The target was an archaeal purine nucleoside phosphoramidase, an enzyme that cleaves phosphorus–nitrogen bonds in nucleotide derivatives. Its site combined a histidine-bearing strand, the edge of a short helix and several loops, and faced a 63-residue minibinder built from two helices.

Target sequence: MDDASRSSVKEGDECIFCLIVEGKRDAAVVYEDDAMMVFMDKYPISNGHILVIPKRHHTTILDMESRDVGMLFALVHRVAKAVVSALNAQGFSIAQNNGKVAHQVVPHVHVHIVPRFIDEERGRWPSRRTATMDELRSIAERIRQHLLNNTNTMDVELITD

Starting binder: MKKEELEEEYREFLKEFRKFYEKYNNNEDGDEEDPEELQIIFDMLLQQLSDYLTAMELYEDEQ

Backbone model:
Amino acid sequence: MDDASRSSVKEGDECIFCLIVEGKRDAAVVYEDDAMMVFMDKYPISNGHILVIPKRHHTTILDMESRDVGMLFALVHRVAKAVVSALNAQGFSIAQNNGKVAHQVVPHVHVHIVPRFIDEERGRWPSRRTATMDELRSIAERIRQHLLNNTNTMDVELITD
Amino acid sequence: MKKEELEEEYREFLKEFRKFYEKYNNNEDGDEEDPEELQIIFDMLLQQLSDYLTAMELYEDEQ
């Protein structure tokens, strides 16, 4: 009766984010390490809408060790800075839903970072048009460069003392 | 989730989203409901739409 109490793992079920992690579906990747992956949302709410996910399949953050949840959101912070810098966003929102009653659609932990711009138009009925992979890869490269630059700045200051 | 289940959820979601959108447009002046709260709800619905479209890509290559 209560679906929230069931095991989330089903034999034979595929996960779109797992397929992306495995390289079986295309994505404009911004960052990847052994544990985490960052890639552009193909159906962006705004320019630069990006996803941060653990590579391991966890349905909700309750299925993750607390340390890994901390590392996920530390990466979210780094990516948000890069996105704001790369796109001159004036703000951003962060959302992560856990469970169907909380409107989780894809049952794999993912954090949305949605950049916001002062003059953006809101309230329009969305079209089903997708961004092209070329557009997404171009934005991903801009963000990637800013992600690298943020890491390097602190090292220079420490060296000169 | 199976393809048919996802498609049914998406259709039901779209029905509710369109219903909200009609209410949102009719209450645009904010006399009855706070326009800022309606905008927040609209943004949440756009995020869910994005996730539904992403989830459907799981089945795009099926023969």

All structures were predicted, and every verdict on binding came from computed assessments of those interfaces, not from measurement. Each trial edited the binder and was compared with the parent sequence, the best design up to that point. Edits were carried forward only when they improved on it.

## Trial 1: positions 48 and 53

Gln48 to His and Leu53 to Met changed second-helix residues that rested against target His103 and Tyr43, respectively. The pair came out behind in the prediction. Both contacts survived and His48 also reached target Val105, while binder Thr54 lost touch with target Ile16. These small shifts did not clearly explain the decline.

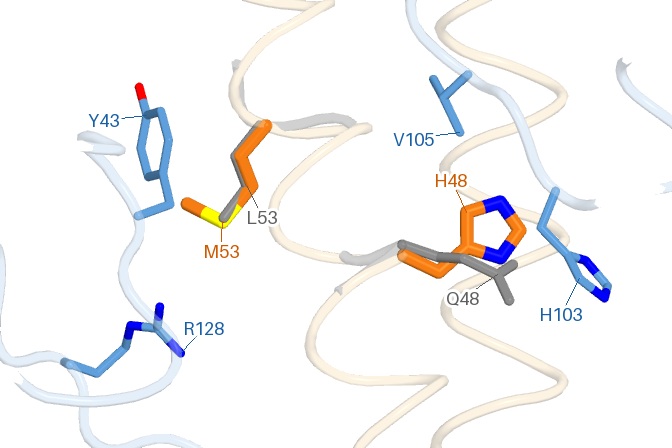
Gln48 to His and Leu53 to Met near target Tyr43, His103 and Val105, with old side chains gray, new ones orange and target residues blue. These views use one predicted model apiece and draw its polar contacts as dashes; the text follows the consensus of the predictions, so the two can differ.

## Trial 2: positions 10 and 39

Tyr10 to Glu altered a first-helix residue with no steady target contact, and Gln39 to Asp shortened one that leaned on target Arg122. The change was predicted to be neutral. Glu10 stayed out of contact and Asp39 only grazed the arginine, suggesting that the glutamine's packing mattered little.

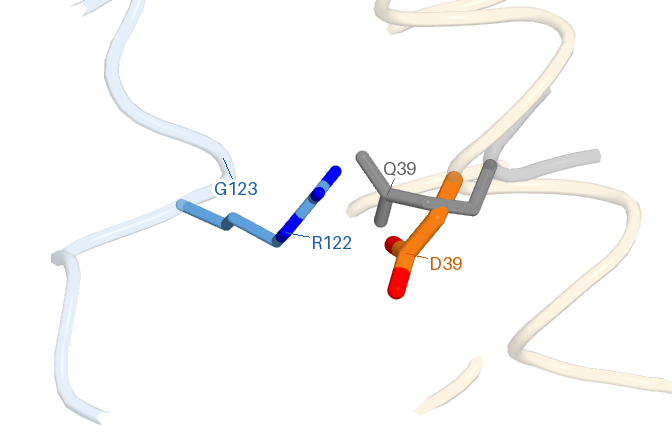
Gln39 to Asp beside target Arg122 and Gly123.

## Trial 3: positions 39 and 53

Gln39 to Glu placed a longer acid beside target Arg122, and Leu53 to Gln put a polar group where leucine had met target Tyr43. The variant came out level with the parent sequence in the prediction. Glu39 formed a salt bridge with the arginine, and Gln53 kept the tyrosine contact. The new charge pair may have done little more than repay the cost of shedding water.

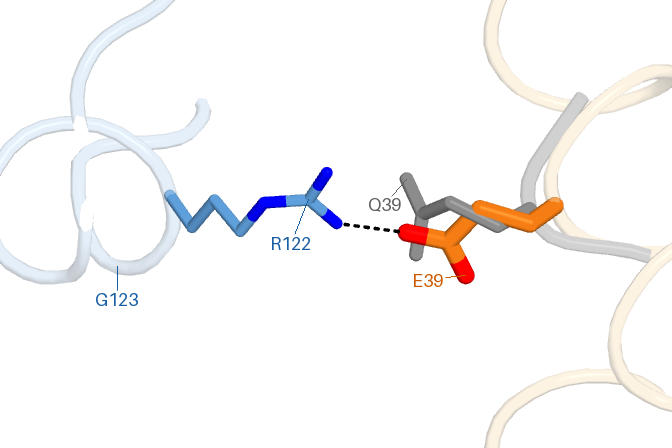
Gln39 to Glu with target Arg122 and Gly123.

## Trial 4: positions 39 and 42

Gln39 to Ala and Phe42 to Val shrank the second-helix side chains lying against target Arg122 and Gly123. Together they were predicted to diminish binding. Neither replacement held a steady contact, and binder Phe17, Tyr24 and Gln47 also lost packing. Since position 39 had tolerated a weakened contact, removing the phenylalanine ring was the likelier cause, though it was not tested alone.

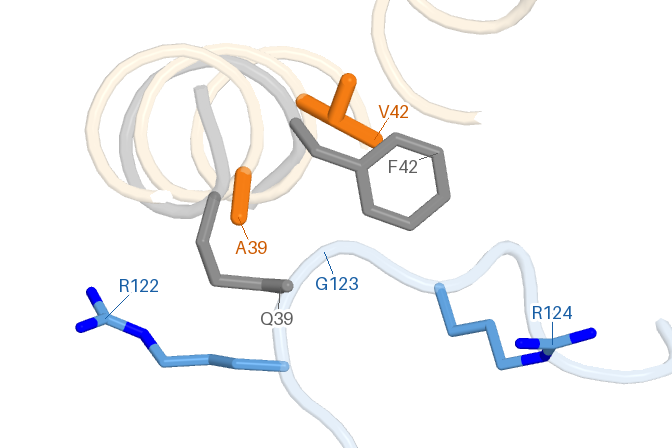
Gln39 to Ala and Phe42 to Val facing target Arg122, Gly123 and Arg124.

## Trial 5: positions 18 and 58

Arg18 to Lys changed a first-helix contact with target Trp125. Leu58 to His replaced a residue near the end of the second helix that touched target Glu14, Ile16 and Leu19. The prediction put this combination behind. Lys18 still met the tryptophan, while His58 traded target Glu14 and Ile16 for Cys15, keeping Leu19 and a backbone hydrogen bond to target Arg25. A rigid polar ring may have fitted this largely greasy patch poorly.

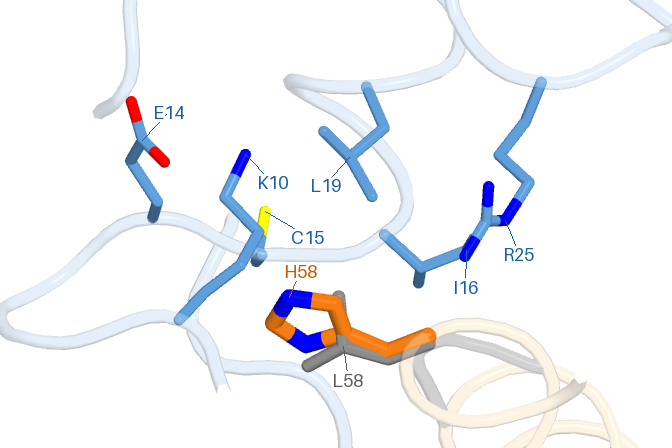
Leu58 to His among target Glu14, Cys15, Ile16, Leu19 and Arg25.

## Trial 6: positions 54 and 58

Thr54 to Trp enlarged a second-helix residue seated on target Ile16, Phe17 and Tyr43, and Leu58 to Arg added charge beside target Glu14, Ile16 and Leu19. The predicted effect was neutral. Trp54 extended to target Ile20, Phe39, Lys42 and Leu51 and hydrogen-bonded to target Asp41. Arg58 bonded to the backbone of target Glu14 but left Leu19. There was evidently room for a large ring, although burial costs or losses elsewhere may have cancelled its gains.

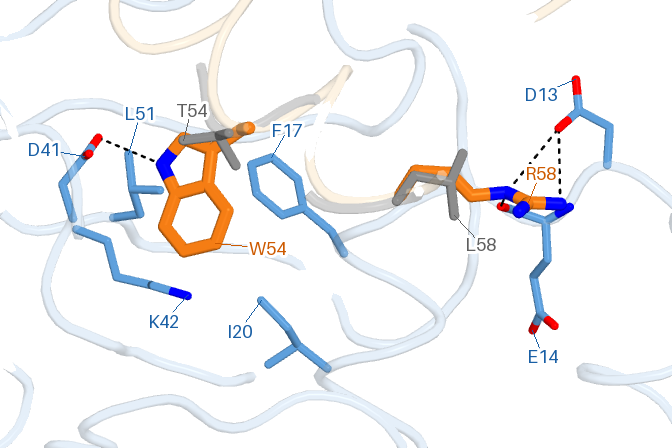
Thr54 to Trp and Leu58 to Arg with target Glu14, Phe17, Ile20, Asp41, Lys42 and Leu51.

## Trial 7: positions 17 and 54

Phe17 to Ile removed a first-helix ring from target Trp125 and Pro126, while Thr54 to Ile removed a hydroxyl beside target Ile16, Phe17 and Tyr43. These edits were predicted to be deleterious. Ile54 retained the threonine's partners, but Ile17 reached only the tryptophan. Binder Leu49 also slipped off the proline, and binder Phe42 and Leu46 picked up the tryptophan, hinting that this target loop had settled less favorably.

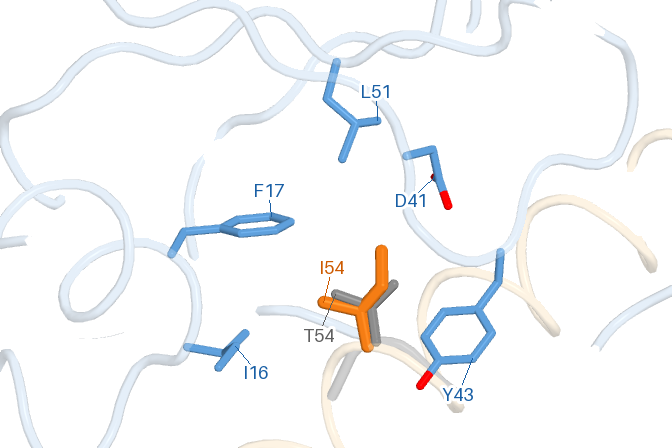
Thr54 to Ile near target Ile16, Phe17 and Tyr43.

## Trial 8: positions 48 and 51

Gln48 to Met changed the contact with target His103, and Asp51 to Arg reversed a charge midway along the second helix. The aspartate had hydrogen-bonded to target His110 and His112 and touched Val105 and Val106, despite lying near the like-charged target Asp41. Predicted binding diminished. Met48 added target Val105, and Arg51 formed a salt bridge with Asp41, but its hydrogen bond to His110 was gone, as was that from binder Ser50 to Asp41. The bulky arginine had probably upset a compact polar network.

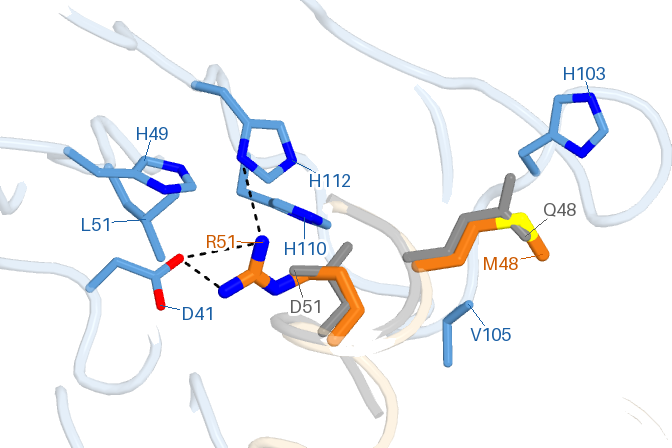
Gln48 to Met and Asp51 to Arg among target Asp41, His103, Val105, His110 and His112.

## Trial 9: positions 9 and 51

Glu9 to Asp shortened the first-helix partner of target Lys100, and Asp51 to Leu took away the carboxylate bonded to target His110 and His112. The design came out behind in the prediction. Asp9 kept the salt bridge, whereas Leu51 lay against the histidines without hydrogen-bonding, and packing on target Phe17, Trp125 and Pro126 thinned. Losing those bonds seemed to outweigh any relief from repulsion by target Asp41.

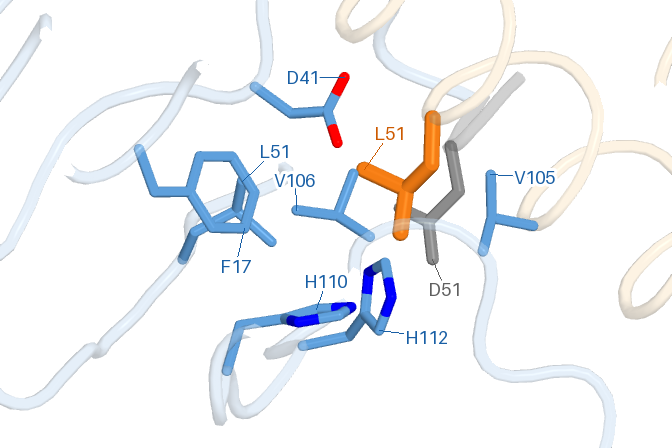
Asp51 to Leu beside target Asp41, Val105, His110 and His112.

## Trial 10: positions 18 and 50

Arg18 to Lys, at target Trp125, was paired with Ser50 to Thr. The serine had hydrogen-bonded to target Asp41 and the backbone of target Tyr43. Predicted binding was essentially unchanged. Lys18 only brushed the tryptophan, and Thr50 lost its hydrogen bonds while packing against target Tyr43, Ile45 and His49. The added methyl group may have made up for the missing polar contacts.

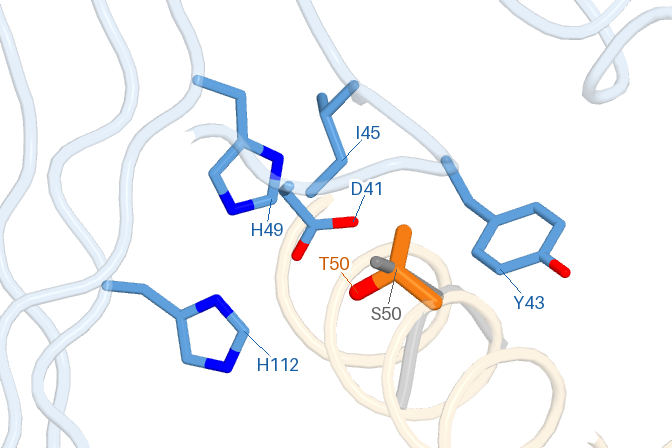
Ser50 to Thr with target Asp41, Tyr43, Ile45 and His49.

## Trial 11: positions 18 and 46

Arg18 to Glu reversed the charge beside target Trp125, and Leu46 to Met changed a second-helix residue spanning target Ile45 and Pro126. The edits were predicted to be neutral. Both replacements kept those partners, and binder Glu62 gained a salt bridge to target Arg25. Position 18 appeared indifferent to charge, and flexible methionine seemed an adequate substitute for leucine.

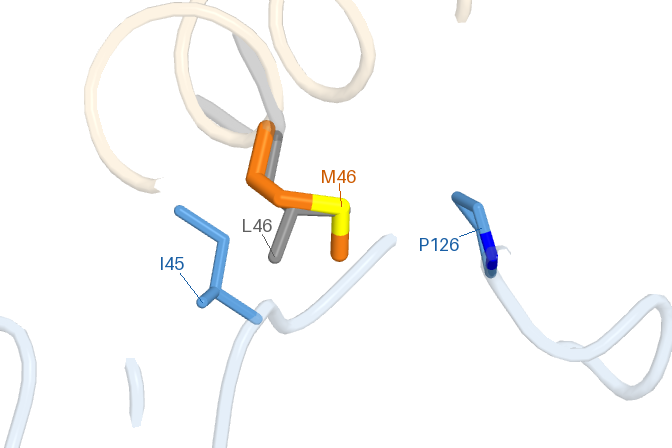
Leu46 to Met against target Ile45 and Pro126.

## Trial 12: positions 58 and 60

Leu58 to Met altered the contact with target Glu14, Ile16 and Leu19, while Glu60 to Asp shortened a tail residue with no steady partner. In the prediction, the variant came out neither ahead nor behind. Met58 exchanged target Leu19 for Cys15, and Asp60 skimmed target Arg25. Like arginine, and unlike histidine, methionine kept hold of target Ile16, perhaps because a flexible chain could follow that surface.

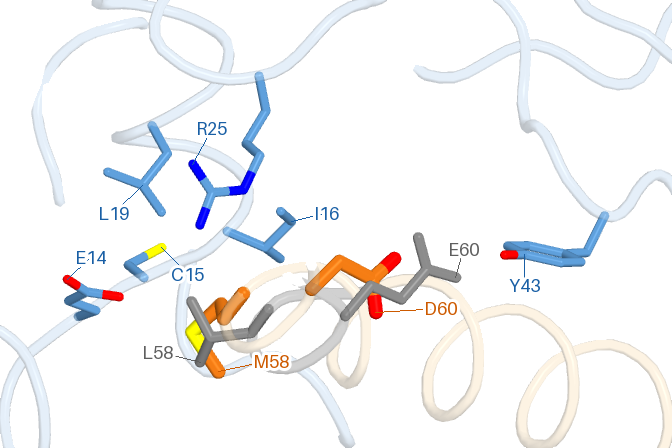
Leu58 to Met and Glu60 to Asp near target Glu14, Cys15, Ile16, Leu19 and Arg25.

## Trial 13: positions 51 and 57

Asp51 to Arg replaced the partner of target His110 and His112. Glu57 to Met removed a second-helix salt bridge to target Lys42 and a hydrogen bond to target Tyr43. This pair came out far behind in the prediction. The binder could not be placed reliably, so no new contacts could be assigned. Arg51 had still given a defined complex alongside Met48, suggesting that losing Glu57 compounded the damage.

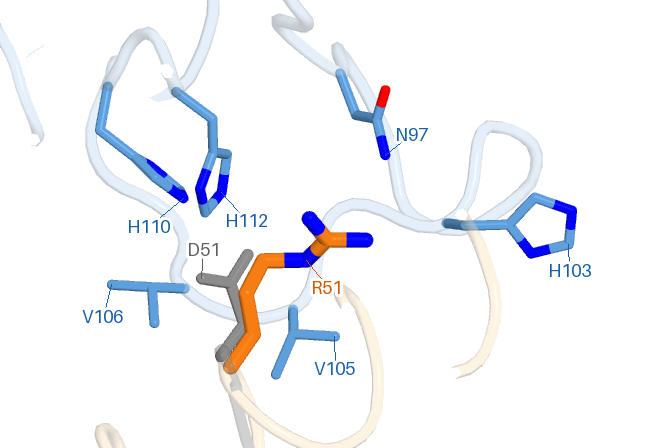
Asp51 to Arg, overlaid on the parent's pose, near target His103, Val105, His110 and His112.

## Trial 14: positions 18 and 48

Arg18 to Lys and Gln48 to Arg changed the residues touching target Trp125 and His103, respectively. Their combined effect was predicted to be neutral. Arg48 stayed on the histidine, while Lys18 made no lasting contact. Position 18 therefore looked dispensable, which pointed to His58 as the likelier liability in trial 5.

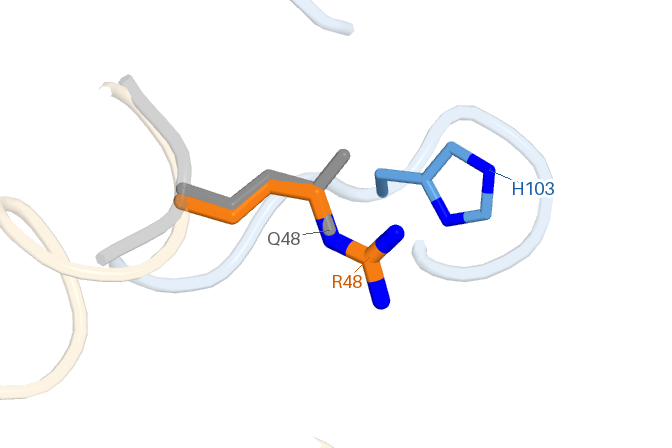
Gln48 to Arg beside target His103.

## Trial 15: positions 10 and 21

Tyr10 to Phe changed a residue away from the interface, and Tyr21 to His shortened a first-helix side chain that packed against target Arg124 and Trp125 and hydrogen-bonded to the backbone of target Gly123 and Trp125. The prediction showed no real change. Phe10 remained out of contact, and His21 kept only the tryptophan packing. Binder Phe17 and Leu49 also left target Pro126. The contacts did not explain why so much loss was tolerated.

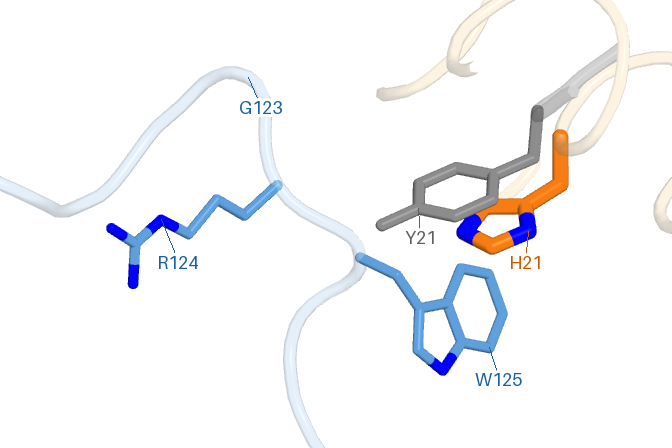
Tyr21 to His along target Gly123, Arg124 and Trp125.

## Trial 16: positions 14 and 17

Leu14 to Val trimmed a first-helix residue at the fringe of target Trp125, and Phe17 to Lys put a charge in place of the ring covering target Trp125 and Pro126. The combination was predicted to be deleterious. Neither new residue engaged the target steadily. Binder Leu49 picked up the tryptophan, while binder Tyr24 lost target Gly123. Lysine was probably a poor replacement on this nonpolar surface.

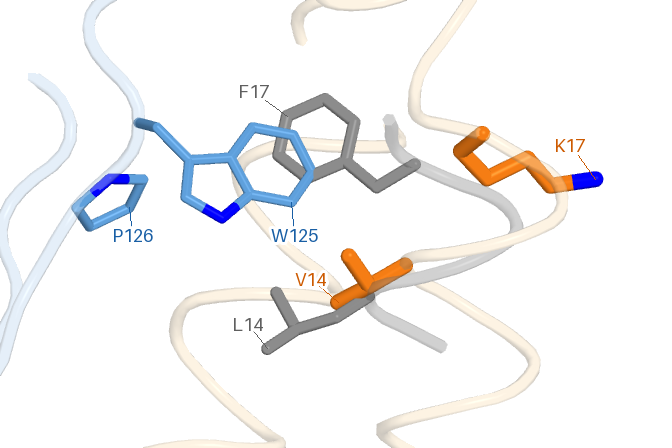
Leu14 to Val and Phe17 to Lys near target Trp125 and Pro126.

## Trial 17: positions 17 and 46

Phe17 to Trp enlarged the ring on target Trp125 and Pro126, and Leu46 to Tyr added bulk against target Ile45 and Pro126. The variant was predicted to diminish binding. Tyr46 additionally reached target Arg128, but Trp17 and binder Leu49 lost the proline, and binder Tyr21 lost its hydrogen bond to the tryptophan's backbone. The larger rings may have crowded the loop.

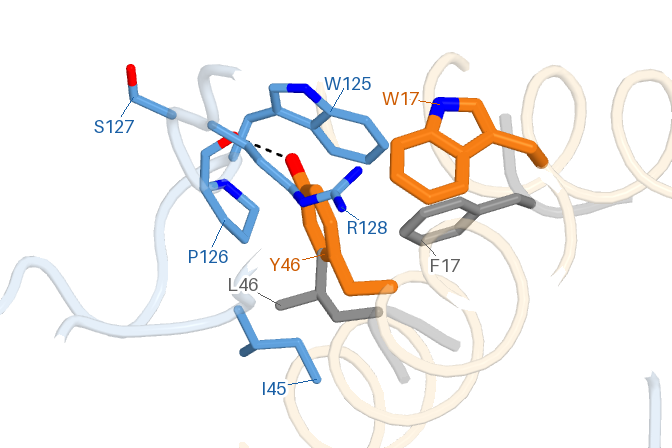
Phe17 to Trp and Leu46 to Tyr with target Ile45, Trp125, Pro126 and Arg128.

## Trial 18: positions 47 and 49

Gln47 to Ile changed a second-helix residue lying on target Ile45 and His112, and Leu49 to His changed one resting on target Pro126. The pair was predicted to boost binding, and both edits entered the parent sequence. The new residues kept the same partners, and binder Glu57 gained target Ile16. Isoleucine may have suited a spot where glutamine's amide made no hydrogen bond to the target, and a histidine ring can lie flat on proline. Neither contribution was isolated.

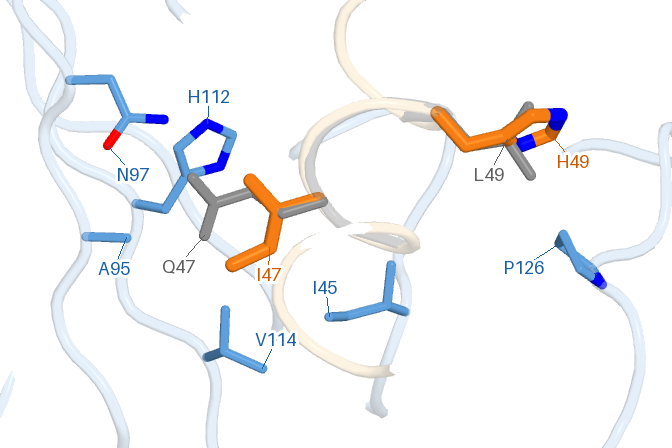
Gln47 to Ile and Leu49 to His near target Ile45, Ala95, His112, Val114 and Pro126.

## Trial 19: positions 27 and 55

Asn27 to Ala altered the loop between the helices, which made no steady target contact there. Ala55 to Tyr enlarged a second-helix residue that scarcely reached target Ile16, Val105 and Val106. The variant came out ahead of the updated parent sequence in the prediction, and both edits were kept. Tyr55 packed against target Val105, Val106 and Pro107, plausibly covering nonpolar surface that alanine had left open. Ala27 stayed out of contact, but binder Tyr24 and Gln39 gained hydrogen bonds to the backbone of target Arg122, so the loop edit may also have helped.

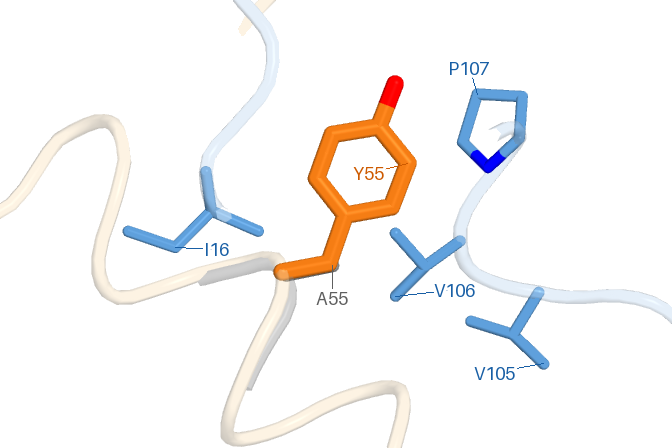
Ala55 to Tyr beside target Ile16, Val105, Val106 and Pro107.

## The design and its target

The best design carried Asn27 to Ala, Gln47 to Ile, Leu49 to His and Ala55 to Tyr. It came out far ahead of the start in the prediction, with a confidently modelled interface.

Final binder: MKKEELEEEYREFLKEFRKFYEKYNNAEDGDEEDPEELQIIFDMLLIQHSDYLTYMELYEDEQ

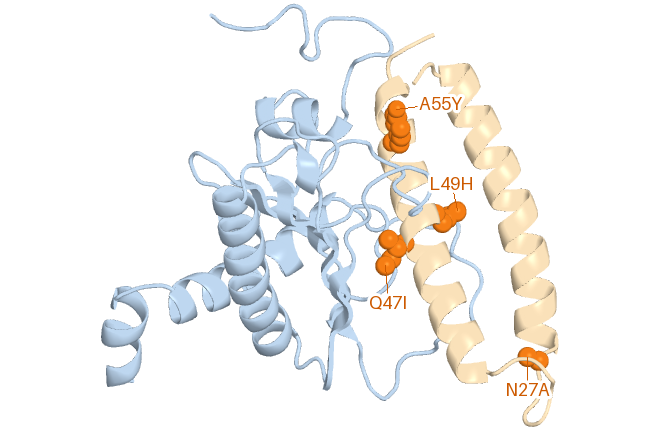
The final complex, with the target pale blue, the binder pale orange and side chains that differ from the start as orange spheres.

Because edits came in pairs, preferences at single positions remained inferences. The predictions favored a polar center: binder Asp51 bonded to target His110 and His112, with Glu57 further along the helix meeting target Lys42 and Tyr43. Around it, they favored Ile47 on target Ile45 and His112, Tyr55 over target Val105 to Pro107, and leucine or another flexible chain at 58 against target Ile16. The target loop from Arg122 to Pro126 was best served by binder Phe17, Phe42 and His49, with leucine or methionine at 46. Binder positions 10, 18, 21, 39 and 50 tolerated the changes seen in neutral trials.

The predictions argued against replacing Asp51, especially together with Glu57, and against swapping Phe17 for an aliphatic, charged or larger residue. Shrinking Phe42 and placing histidine at 58 also looked unfavorable. New salt bridges brought no evident predicted gain. The modelled improvements came from designs that kept the polar center intact and refitted the packing around it.